Interviewer: The target is an ArnR1-like winged helix-turn-helix domain-containing protein from Nitrosopumilus sp.: MRSRTSFTRNSNIIKSTKLQGDIVENVLLICKKELAIDDLSSEIQSKMQLSYKHLKKYMVHLIDYELITYNGQRKVFLIEDEGLELLDWINREKDEEMIDSEDILITIEKESQKLI

The starting design is a 71-residue minibinder: QSLAEAIKKIFDKILEPLFKEINRLEKEKKSKSGIKKYIQTISILLDVVYIYRQMMKEAEEKEEKEKEKNN

Here is the predicted structure of the unmutated complex.
């Protein structure tokens, strides 16, 4: 129970993905730096031992859930407001449960499958 | 001049159209088909950058061998 938490965006749930909290937190924090994709990949891999396949999976999910975006004009990843809210939620969970991000499992539920 | 510089010039030519396409798709991502194309194009960008990093790593290793050989 304590190791599973939910970050719900809508009341109508049709898709859910489970993501490790430490990976999500680090990717979001690094995206706050607004780095070019090359520098971002290097920073994430230096902080975490992730394969490219694993990193790509997380990046694609975070974009799909509108937690981060890529700005083609500036050529950087940007954190969205919902991504900042998720970071705040993660920090509160760590403090309230007295746990680290590694012990948090994030369930993201999205309603986008209902749209046109 | 260097192999690394040549690789960078080639990848800049590949990356520029991708950046322009992503910028265009960002304006269309409100629709289901627009967000799908946006994610697919970013997925391609991630793959291209990964390949670029691998080729640059190999070029740097080759240049270090050339320095050791000349010393």
């Amino acid at each position: 129970m304590r190791s599973r938490t939910s970050f719900t965006r809508n009341s109508n749930i049709i898709k859910s993905t489970k993501l490790q909290g430490d990976i999500v937190e680090n990717v979001l924090l690094i995206c706050k730096k607004e780095l070019a994709i090359d520098d971002l990949s290097s920073e994430i891999q230096s902080k975490m031992q992730l394969s490219y396949k694993h990193l790509k999976k997380y990046m694609v999910h975070l974009i799909d859930y509108e937690l981060i975006t890529y700005n083609g004009q500036r050529k950087v990843f940007l954190i969205e407001d919902e991504g900042l809210e998720l970071l705040d939620w993660i920090n509160r969970e760590k403090d309230e449960e007295m746990i680290d991000s590694e012990d948090i499992l994030i369930t993201i539920e999205k309603e986008s499958q209902k749209l046109i | 001049q260097s192999l690394a510089e040549a690789i960078k010039k080639i990848f800049d030519k590949i990356l520029e159209p991708l950046f322009k396409e992503i910028n265009r798709l960002e304006k269309e991502k409100k629709s289901k088909s627009g967000i799908k194309k946006y994610i697919q194009t970013i997925s391609i960008l991630l793959d291209v950058v990964y390949i670029y990093r691998q080729m640059m790593k190999e070029a740097e290793e080759k240049e270090e061998k050339e320095k050791e050989k000349n010393n």

How does it sit?

Designer: Its second helix lays I42, L45 and L46 across a patch formed by target I37, I63, Y70 and F77, while binder S43 and D47 bond to target K56. Its first helix rests against target Y70, G72, Q73 and K75. All structures and outcomes here are computed, not measured, and may be mistaken.

Interviewer: Would I35F help or hurt the interaction with the target?

Designer: Help, the prediction says. On the second helix, I35 has no stable partner, whereas phenylalanine lies against target D64 and E66, probably covering surface that isoleucine cannot reach. Binder E26 also gains a hydrogen bond to the backbone of target G72. I35F joins the parent sequence, the best design so far.

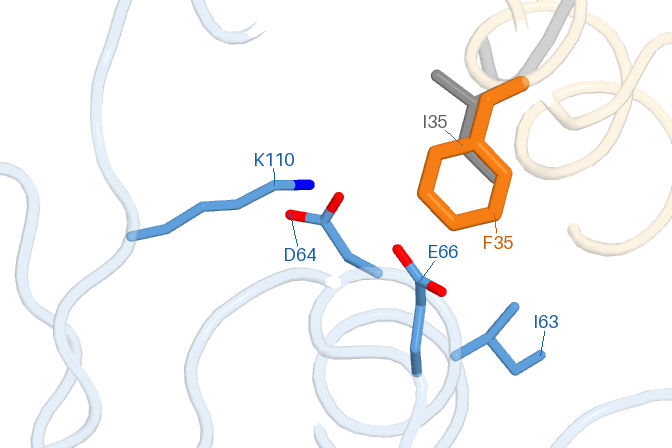
I35F near target D64 and E66, with the old side chain gray, the new one orange and target residues blue. Throughout, dashed lines are the polar contacts of just the one model drawn; the text goes by what most predictions agree on, which may be fewer bonds.

Interviewer: E26K: keep or toss, binding-wise?

Designer: Toss; predicted binding worsens. This first-helix position loses its bond to target G72, and lysine only grazes target T69 and Y70. Binder K29 also loses its hydrogen bond to target T69, and new contacts from binder R53 apparently do not compensate.

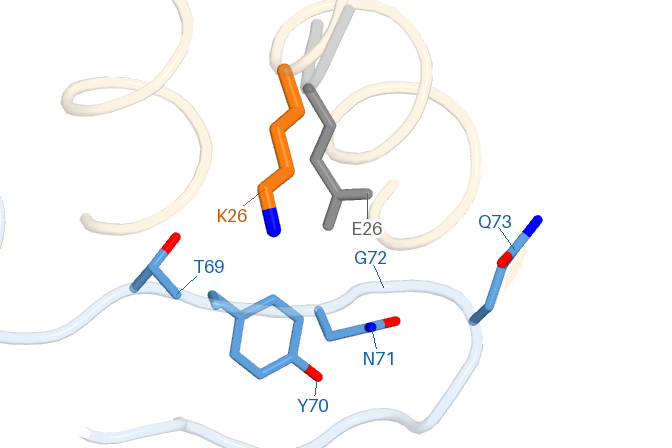
E26K beside target T69, Y70 and G72.

Interviewer: Is the I39Y variant a weaker or stronger partner for the target?

Designer: Much weaker, as modelled. On the second helix, I39 rests against target D64. Tyrosine keeps that contact and adds target V60, so the contacts alone do not explain the drop. The ring may be too bulky here.

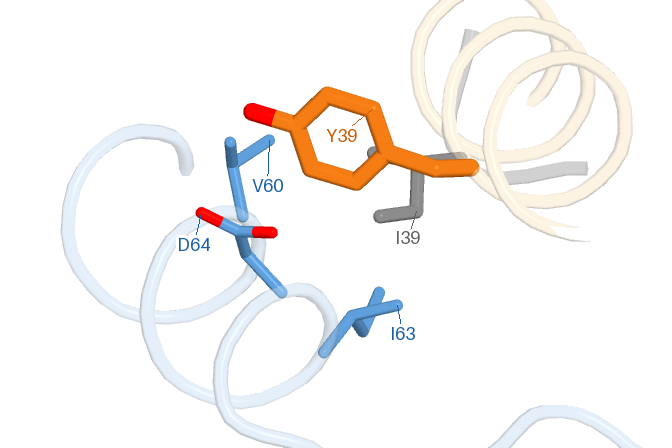
I39Y beside target V60, I63 and D64.

Interviewer: Does the E26D variant bind more tightly or more loosely than the parent sequence?

Designer: Neither; it is expected to bind about as well, so E26 stays. The shorter aspartate merely brushes target Y70 and G72 and gives up the backbone hydrogen bond, suggesting that this bond is dispensable.

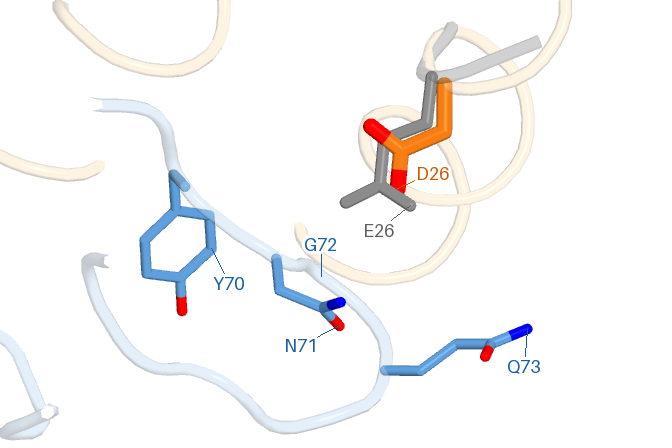
E26D beside target Y70 and G72.

Interviewer: Would E26R help or hurt?

Designer: Hurt, by prediction. Arginine trades the bond to target G72 for glancing contact with target Y70 and N71. All three replacements lose that bond, but only the positive ones fare worse, so charge seems the likelier cause.

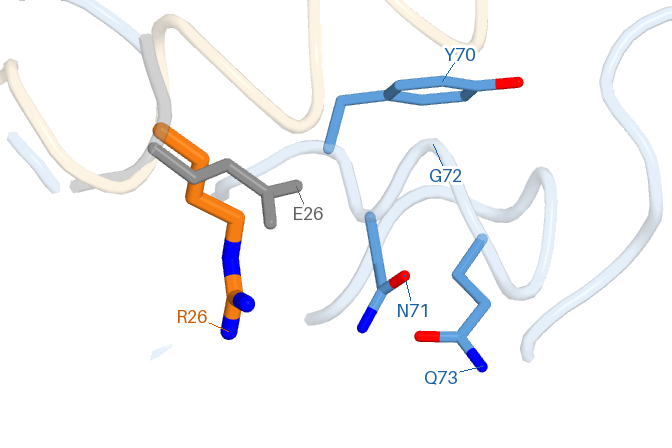
E26R beside target Y70, N71 and G72.

Interviewer: Keep or toss S43A?

Designer: Toss; computed binding worsens sharply. Alanine lacks the hydroxyl that links this second-helix serine to target K56. The binder shifts, putting A43 against target Y70, and binder F19 and N23 lose contacts around target Y70 to Q73. The serine's hydrogen bond may hold the binder in register.

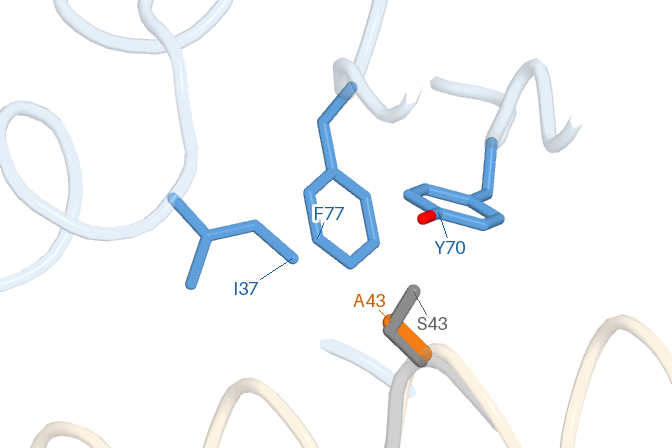
S43A near target I37, Y70 and F77, with the old binder laid onto the new pose.

Interviewer: Does F35E make a weaker or stronger partner?

Designer: Far weaker, the prediction suggests. Where phenylalanine lies against target D64 and E66, glutamate brings a negative charge close to both acids. It forms a salt bridge with target K110, but repulsion and lost packing probably outweigh that.

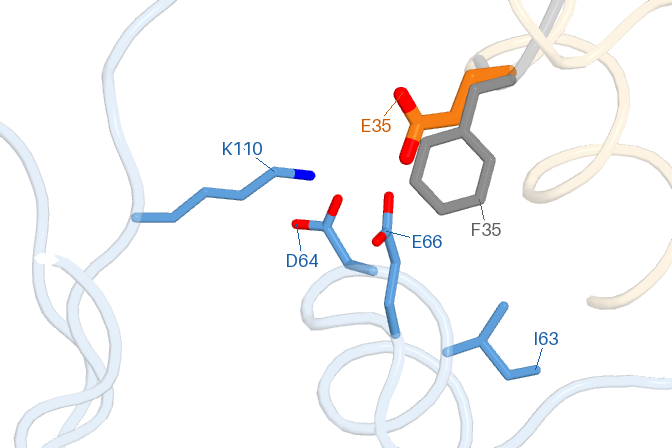
F35E among target D64, E66 and K110.

Interviewer: Can you tell me whether L46F tightens or loosens binding?

Designer: Neither; modelled binding is about level, and leucine stays. In the second helix, L46 touches target I37 and F77, and phenylalanine adds target Y52, K56 and M59. However, neighboring binder D47 loses its hydrogen bonds to target Y52 and its packing against target K56, which may cancel the gain.

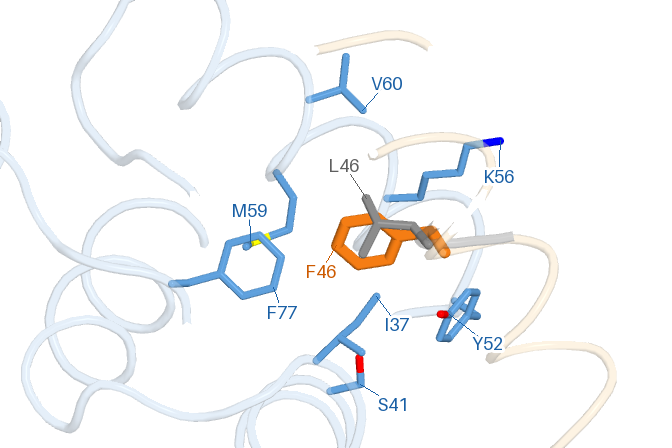
L46F among target I37, Y52, K56, M59 and F77.

Interviewer: Would K30E help or hurt the interaction?

Designer: Neither, really, in the prediction, so the parent sequence stands. This binder loop position has no lasting contact with the target in either form, which is presumably why reversing its charge matters so little.

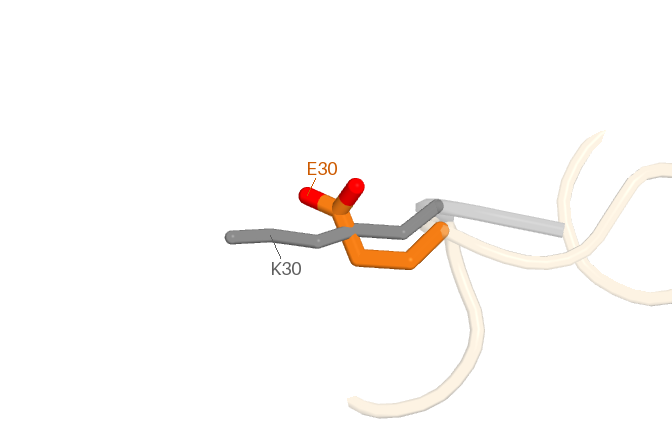
K30E, with no target residue close enough to be drawn.

Interviewer: Y50R: keep or toss?

Designer: Toss; predicted binding falls steeply. Both side chains reach from the second helix to target Y52, and changes elsewhere are modest, so the contacts leave the size of the loss unexplained. Perhaps an aromatic ring suits that tyrosine better than a flexible, charged chain does.

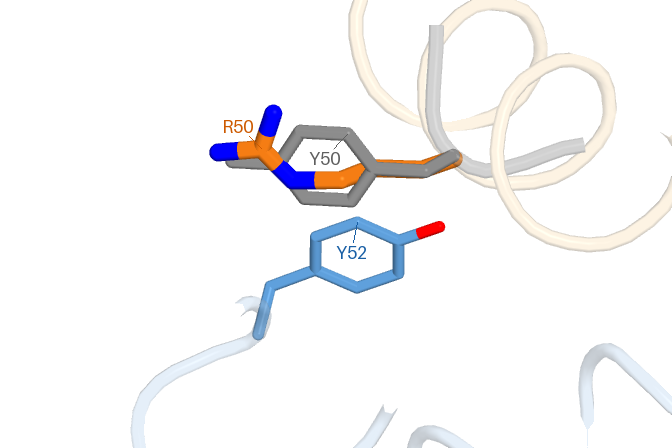
Y50R beside target Y52.

Interviewer: Is the R53Y variant a weaker or stronger partner?

Designer: Weaker, as computed. Farther along the second helix, R53 forms a salt bridge with target D38. Neutral tyrosine only skims target D38 and S42, and losing a good polar partner for that acid is the likely cost.

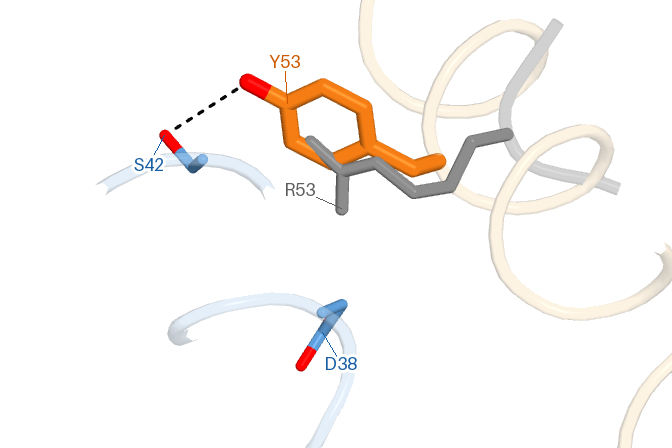
R53Y beside target D38 and S42.

Interviewer: Does the L46M variant bind more tightly or more loosely than the parent sequence?

Designer: More tightly, by prediction. Methionine retains leucine's contacts with target I37 and F77 and the backbone hydrogen bond to target Y52, then adds target K56 and M59. Unlike phenylalanine, it leaves binder D47's bonds intact, plausibly because a flexible chain fills the space without disturbing its neighbor. After this step, the parent sequence carries I35F+L46M.

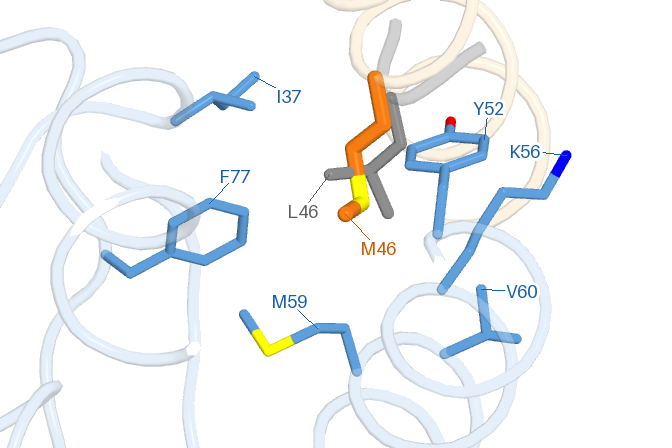
L46M among target I37, Y52, K56, M59 and F77.

Interviewer: Would R53H help or hurt?

Designer: Neither, in the model, so it is not carried forward. In the current parent sequence, R53 only brushes target D38, S41 and S42. Histidine hydrogen-bonds to target D38, providing the polar pairing that tyrosine lacks. Contacts elsewhere come and go, including the loss of binder Y38's bond to target T69, perhaps evening things out.

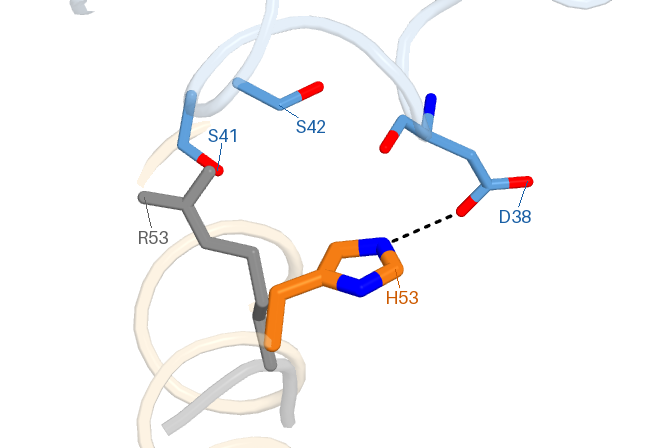
R53H beside target D38, S41 and S42.

Interviewer: F19N: keep or toss, binding-wise?

Designer: Either; expected binding is about the same, and F19 stays. On the first helix, its ring lies against target Y70 and K75. Asparagine instead hydrogen-bonds to target Y70 while touching target G72 and K75, so polar contact seems able to stand in for the ring.

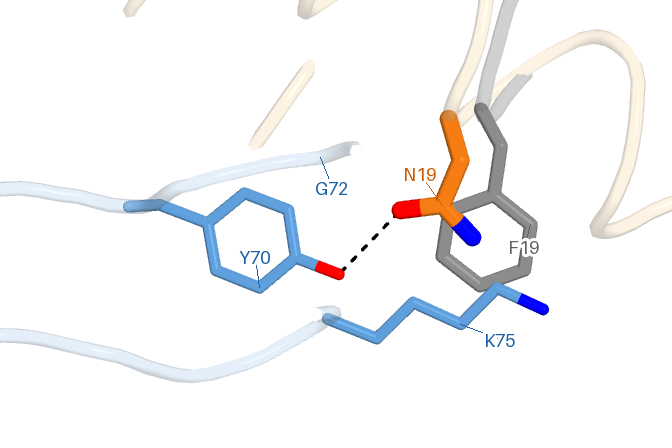
F19N beside target Y70, G72 and K75.

Interviewer: Is the L45N variant a weaker or stronger partner?

Designer: Much weaker, the prediction indicates. In the second helix, L45 nestles against target I37 and Y70. With asparagine, the binder cannot be placed reliably, so its new contacts are unknown. A polar amide is probably a poor match for this hydrophobic patch.

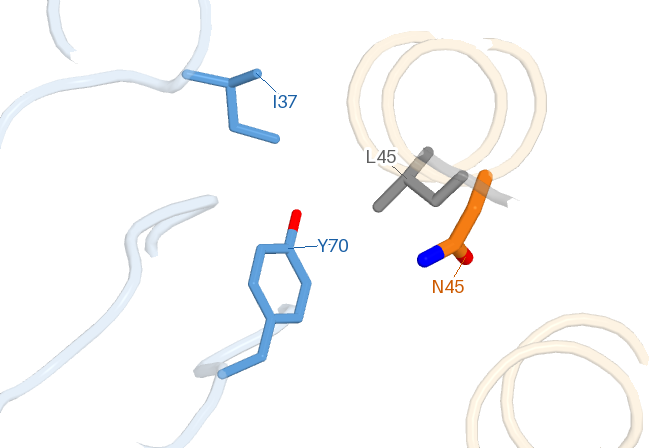
L45N with target I37 and Y70.

Interviewer: And does the binder substitution N71Q tighten or loosen binding?

Designer: Neither; predicted binding is comparable, and the parent sequence is unchanged. At the binder's C-terminal tip, neither amide engages the target consistently.

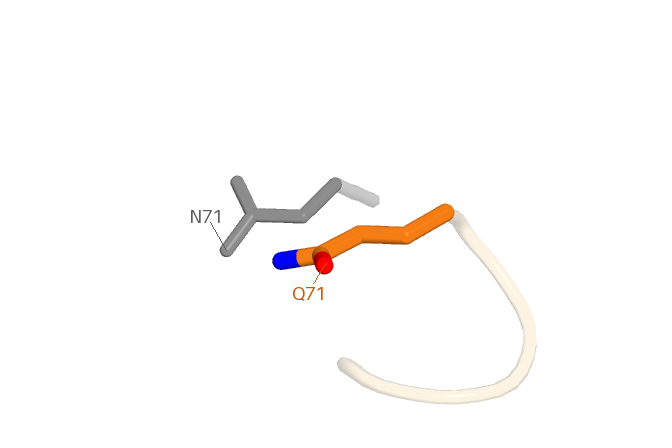
Binder N71Q, with no target residue near enough to be drawn.

Interviewer: Which design comes out best?

Designer: I35F+L46M, predicted to bind far better than the starting design, with a confidently modelled interface: QSLAEAIKKIFDKILEPLFKEINRLEKEKKSKSGFKKYIQTISILMDVVYIYRQMMKEAEEKEEKEKEKNN

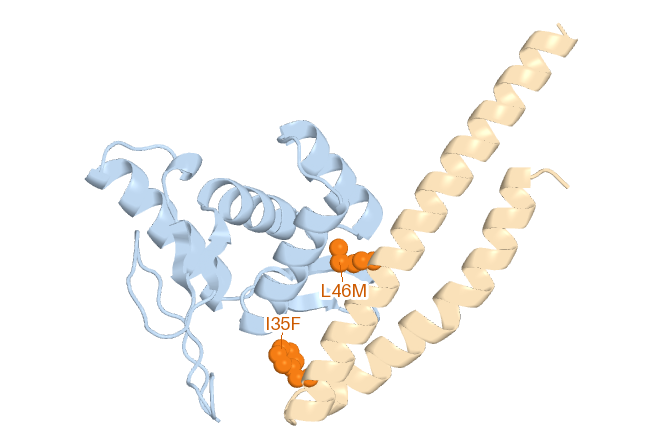
The whole final complex, with the target pale blue, the binder pale orange and the I35F+L46M side chains as orange spheres.

Interviewer: What does this target want from a binder?

Designer: The predictions favor a hydrophobic center, with binder I42, L45 and a flexible M46 covering target I37, M59, I63, Y70 and F77. Around it, they favor aromatic rings at binder 35 and 50, against target D64 and Y52 respectively, and a serine at 43 bonding to target K56. Binder Y38 and D47 add polar links, though neither is varied here. Binder 26 does best with an acid, and 53 with arginine or histidine near target D38, while 19, 30 and 71 tolerate the substitutions tried.

On the binder, the predictions argue against positive charge at 26, an acid at 35, tyrosine at 39 or 53, alanine at 43, asparagine at 45 and arginine at 50. They favor extra reach where it fits the surface and preserves neighboring bonds, since added contacts alone do not ensure a better design.